Target, a DUF1285 domain-containing protein from Falsirhodobacter: MPKTDDAQNAVRGLIRTSGPAPVHLWDPPFCGMIDMRIDREGVWHHEGRPITRPALVQLFSNILKREGEGYVLVTPVEKVGITVEDVPFVVIDAHVAGAGIDLITQVGDRVPLTGLRMAGDVPYAPIRGGMEGRIDRKTFYRLVDLAVEEDGRIGLRTDRFIPIGPAAA

Starting minibinder: MESKEDEFLKEFQKALQSGNKKKIVKAIKKFFSPEDLEEIFKGGGTPTGILEKFEKGDPGVLSKFFSALIKFFSQ

All structures and binding outcomes here are computed predictions rather than measurements.

## Step 1

How do the binder substitutions G60A and F73L compare with the starting design, our first template?

Result: The variant ranks worse. Loop residue 60 loses its backbone hydrogen bond to target E78, while the smaller L73 keeps target L56 but loses R53. Either loss could matter.

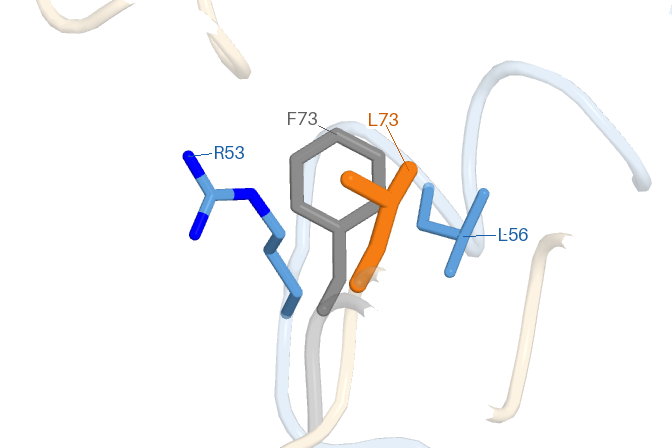
F73L beside target R53 and L56, with the old side chain gray, the new one orange and target residues blue. Here and below, any dashes link polar atoms that lie close in one sampled model; only those that persist from model to model count as bonds in the text.

## Step 2

What if G60A is paired with F66N in helix 5?

Result: Computed binding drops sharply, and no reliable pose emerges. F66 lies against target F60 and I63, a hydrophobic surface that probably suits polar asparagine poorly.

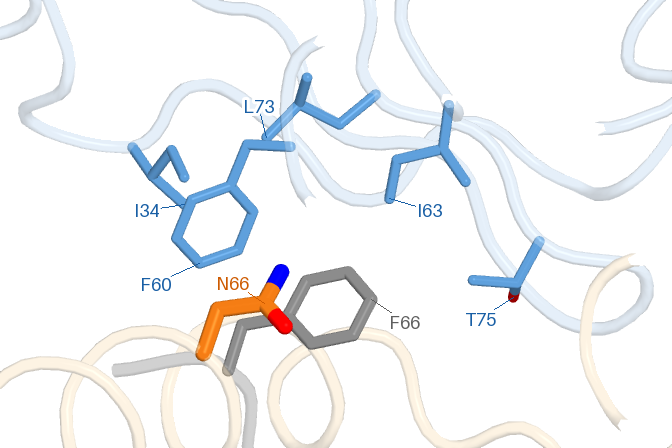
F66N near target F60 and I63.

## Step 3

What do S67H and I70V do to helix 5?

Result: The ranking is about level, so the template stays. H67 packs on target H46 and hydrogen-bonds to E47, whereas serine bonded to H46. The shorter V70 loses target L56 but retains H46, I51 and F60.

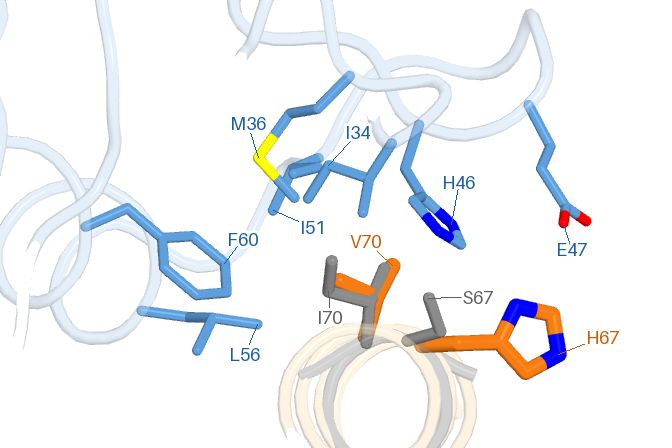
S67H and I70V near target H46, E47, I51 and F60.

## Step 4

How does the combination F12Y, G19I, F66R and F73L fare?

Result: It ranks far worse and cannot be placed with confidence. Arginine brings charge where F66 met hydrophobic target F60 and I63, a plausible cause, though the other substitutions may contribute.

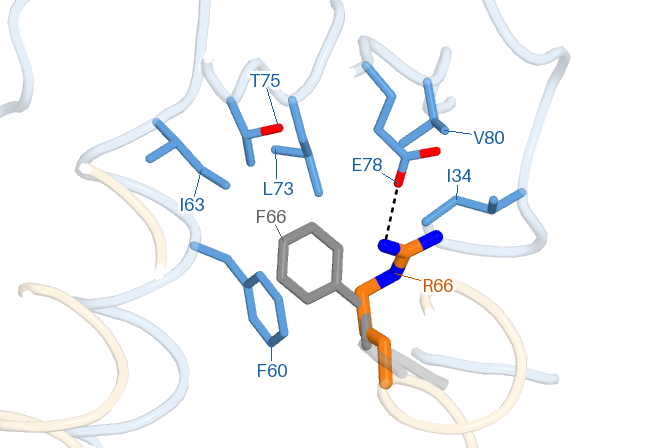
F66R near target F60, I63 and L73.

## Step 5

What follows from Q13I in helix 1 and F54V in helix 4?

Result: The modelled interface deteriorates. I13 rests on target T17 and L59, but its side chain cannot replace glutamine's hydrogen bond to target S18. V54 loses the contact that phenylalanine made with target V77.

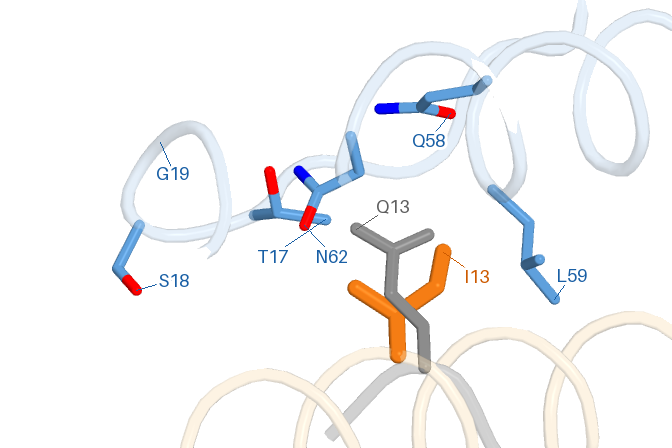
Q13I among target T17, S18, L59 and N62.

## Step 6

How do Q13S, Q17K, G19A and K71N rank together?

Result: They rank worse. The glutamines' hydrogen bonds to target S18 and G19 disappear, as does K71's salt bridge to target E47. New packing, by K17 on target P22 and A19 on target W26, apparently does not compensate.

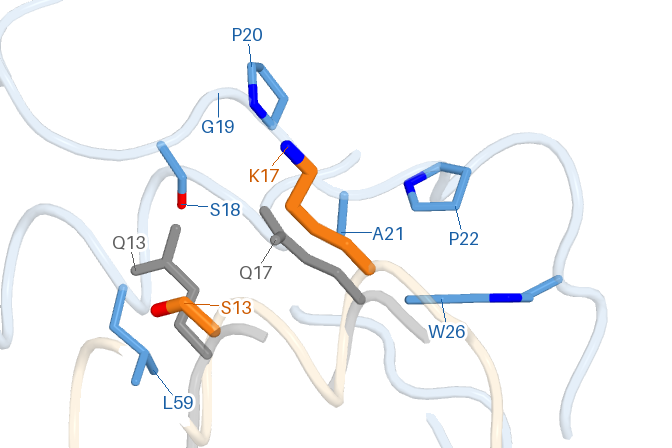
Q13S and Q17K near target S18, G19, A21 and P22.

## Step 7

What happens with L9Y, F54E, P59D and K71N?

Result: Computed binding falls steeply, leaving no dependable pose. Tyrosine may crowd L9's place on target A55 and L56, and the new acids replace nonpolar contacts with target V77 and C31. Their effects cannot be separated.

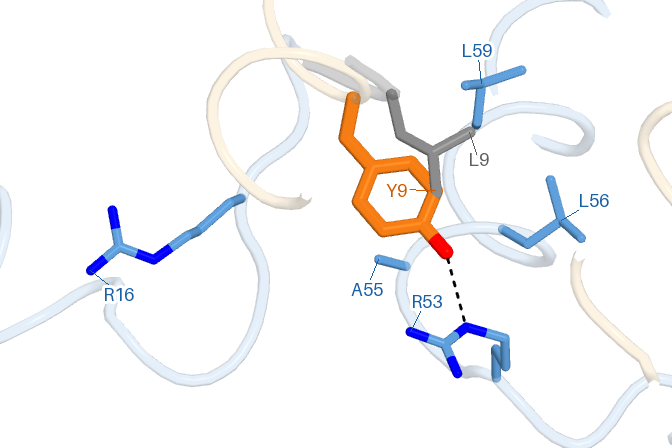
L9Y near target A55, L56 and L59.

## Step 8

How does helix 5 respond to S63N and F66L?

Result: The design ranks worse. N63 exchanges a backbone hydrogen bond to target E78 for a bond to the target M33 backbone. L66 reaches target I34 and keeps F60 but loses I63, suggesting that leucine fills this site less well than phenylalanine.

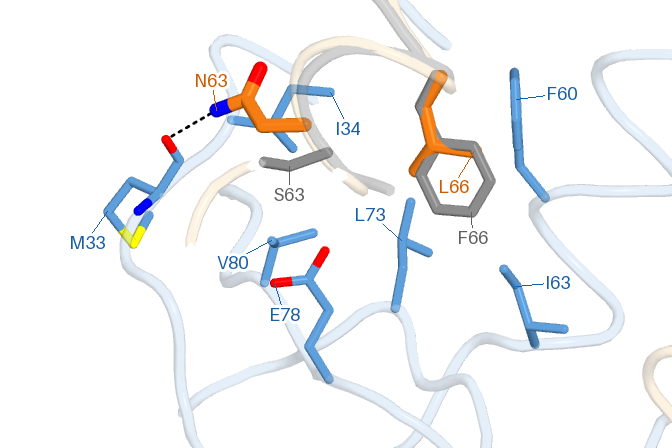
S63N and F66L near target M33, I34, F60 and I63.

## Step 9

What about D58E with S63K?

Result: Computed binding goes up, and this becomes the template. K63 keeps the backbone bond to target E78, while its long side chain packs on target I34 and V80 and hydrogen-bonds to the C31 backbone. Loop residue E58 makes no lasting contact, so lysine is the likelier contributor.

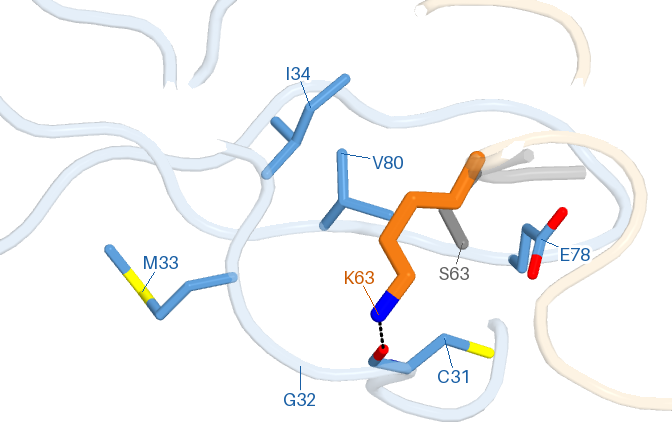
S63K near target C31, I34, E78 and V80.

## Step 10

Where do L9V, L16W and F54L leave the design?

Result: It ranks far below the template. V9 loses target L56, and L54 loses target V77. W16 adds target W26, I63 and P76 to its contact with T75, but binder L62 loses its backbone bond to target E78. The bulky ring may disturb the fit.

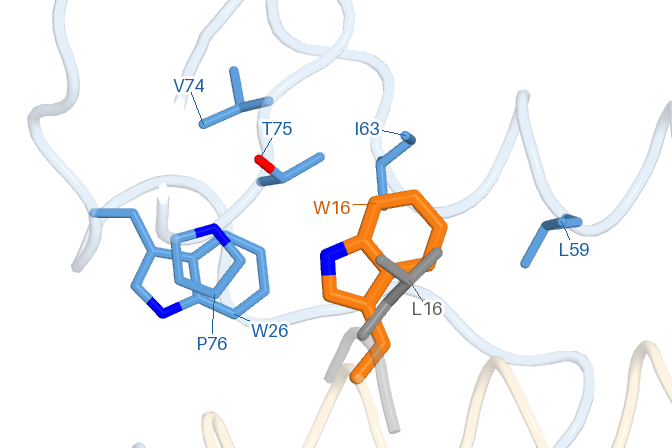
W16, from L16W, among target W26, I63, T75 and P76.

## Step 11

What is the effect of Q13N, L16S, S18L and K63H?

Result: The modelled interface deteriorates greatly. N13 bonds to the target S18 backbone instead of N62, small S16 gives up target T75, and H63 loses target C31 and I34. L18 finds no stable partner. Shorter side chains may leave these sites underfilled.

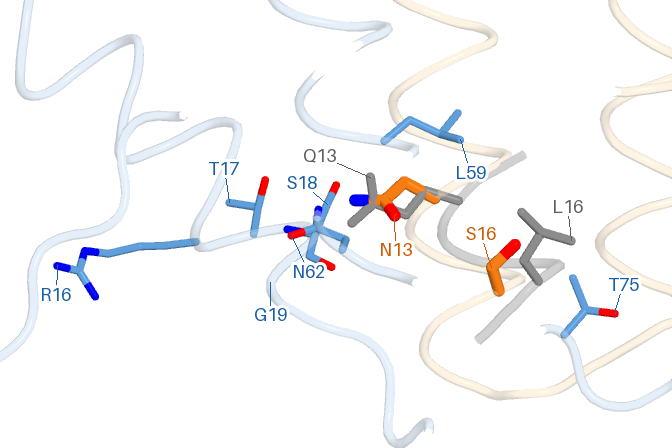
Q13N and L16S near target S18, N62 and T75.

## Step 12

How do K10L, Q17A and I70V perform?

Result: They rank better and are carried forward. L10 packs on target R16 and T17, where lysine had no consistent contact. A17 keeps target A21 without the hydrogen bond to G19, and V70 loses only target M36. Since I70V was part of a neutral pair in step 3, the gain may come from helix 1.

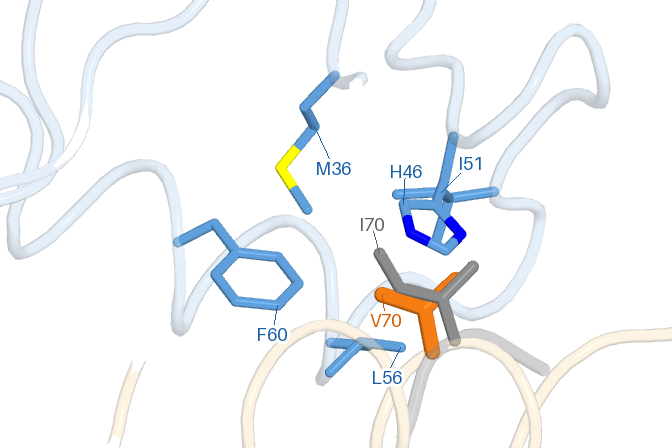
I70V among target M36, H46, I51, L56 and F60.

## Step 13

What do the loop substitutions G19L and P59F bring?

Result: Computed binding goes down markedly. L19 packs on target W26 and P76, and F59 retains target P29 and C31, so local contacts do not explain the drop. Elsewhere, binder D6 loses its salt bridge to target R53. Replacing glycine and proline may alter the loops' shapes.

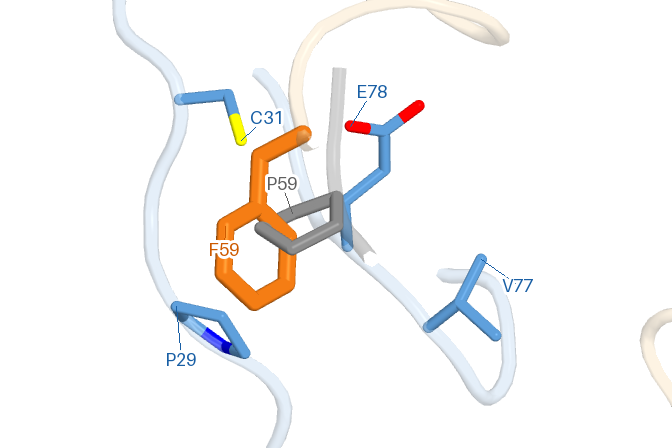
P59F beside target P29 and C31.

## Step 14

How does the set K14R, F54L, V61L and L69A compare?

Result: The ranking hardly moves, and the template is retained. R14, like lysine, only grazes target S18. Position 54 loses target V77, position 61 its backbone bond to target E78, and position 69 most of its contact with target L56. Binder L62 gains target V77, perhaps offsetting this.

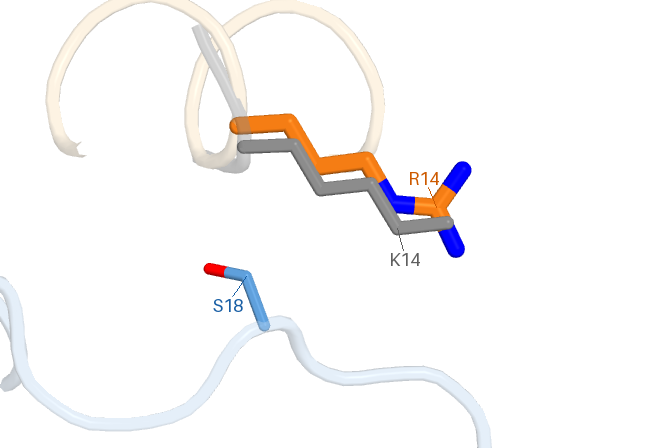
K14R beside target S18.

## Step 15

What comes of K14E and L62F?

Result: The modelled interface improves, giving a new template. F62, in helix 5, adds target V77 while preserving the T75 and E78 contacts, backbone bond included. E14 remains marginal beside target S18, so the broader aromatic side chain probably explains the gain.

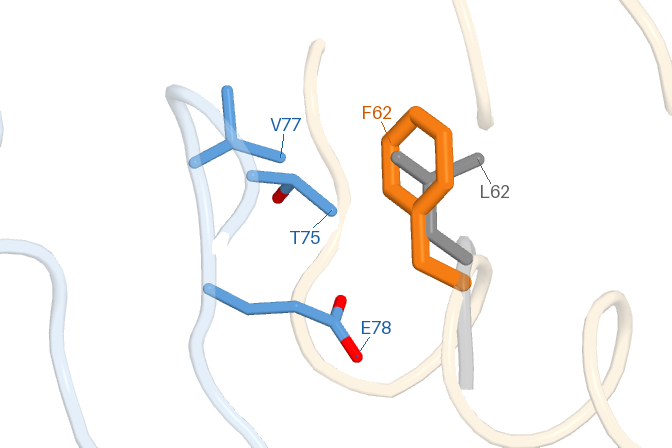
L62F against target T75, V77 and E78.

## Step 16

How do F54L, K71Y, F73L and S74D affect the ranking?

Result: The variant ranks better, and all four are kept. Where serine had no steady partner, D74 packs on target I51 and T52 and hydrogen-bonds to the T52 side chain and the T52 and R53 backbone. L54 contacts target V77, and binder D6 regains its salt bridge to target R53. These gains seem to outweigh Y71 losing target H46 and E47, and L73 losing target L56.

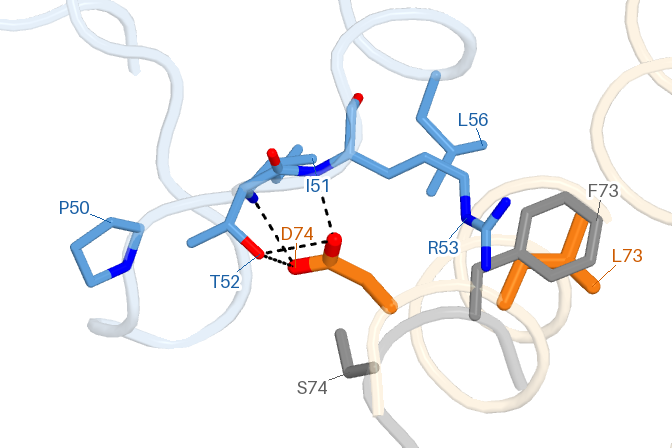
S74D and F73L near target I51, T52, R53 and L56.

## Step 17

What happens on making D6E, L54H, E58Y and L69D?

Result: Computed binding plunges, with no trustworthy pose. D69 introduces charge near hydrophobic target L56 and L59, and E6 lengthens the side chain paired with target R53. Either could hurt, as could the other two substitutions.

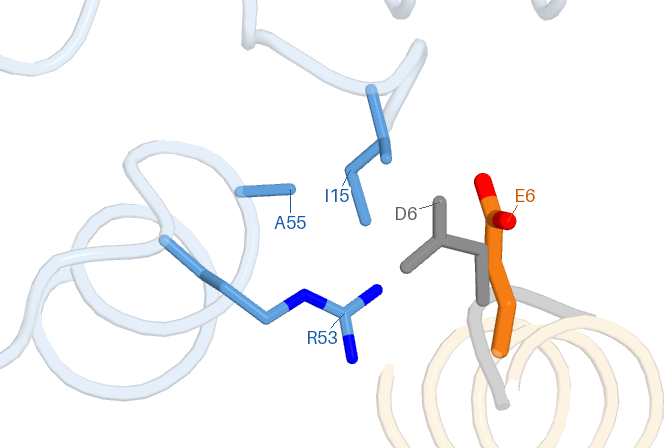
D6E near target I15, R53 and A55.

## What the predictions favor

The best design comes from step 16 and ranks far above the start, with a confidently predicted interface: MESKEDEFLLEFQEALASGNKKKIVKAIKKFFSPEDLEEIFKGGGTPTGILEKLEKGEPGVFKKFFSALVYFLDQ

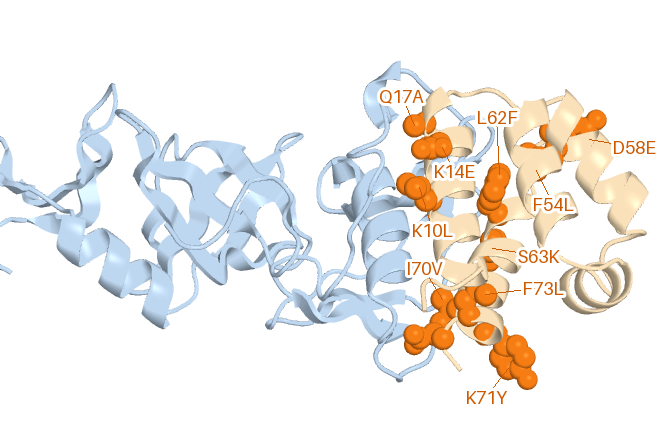
The final complex, with the target pale blue, the binder pale orange and side chains that differ from the start as orange spheres.

The predictions favor a hydrophobic center on binder helix 5. F66 covers target F60, I63, L73, T75 and V80, F62 lies along target T75 and V77, and valine or isoleucine fits position 70. On helix 1, they favor leucines at 9, 10 and 16, with F12 and Q13 beside target L59.

Polar anchors surround this packing. The binder backbone at 60 to 63 bonds to target E78, with lysine preferred at 63. Aspartates at binder 6 and 74 engage the target loop at T52 and R53.

Substitutions to avoid include smaller or polar residues at binder 66, charge at 69, and replacements of L9, Q13, L16, G19, P59 or G60. All appear only in lower-ranked designs, though always alongside other changes, so their individual costs remain uncertain.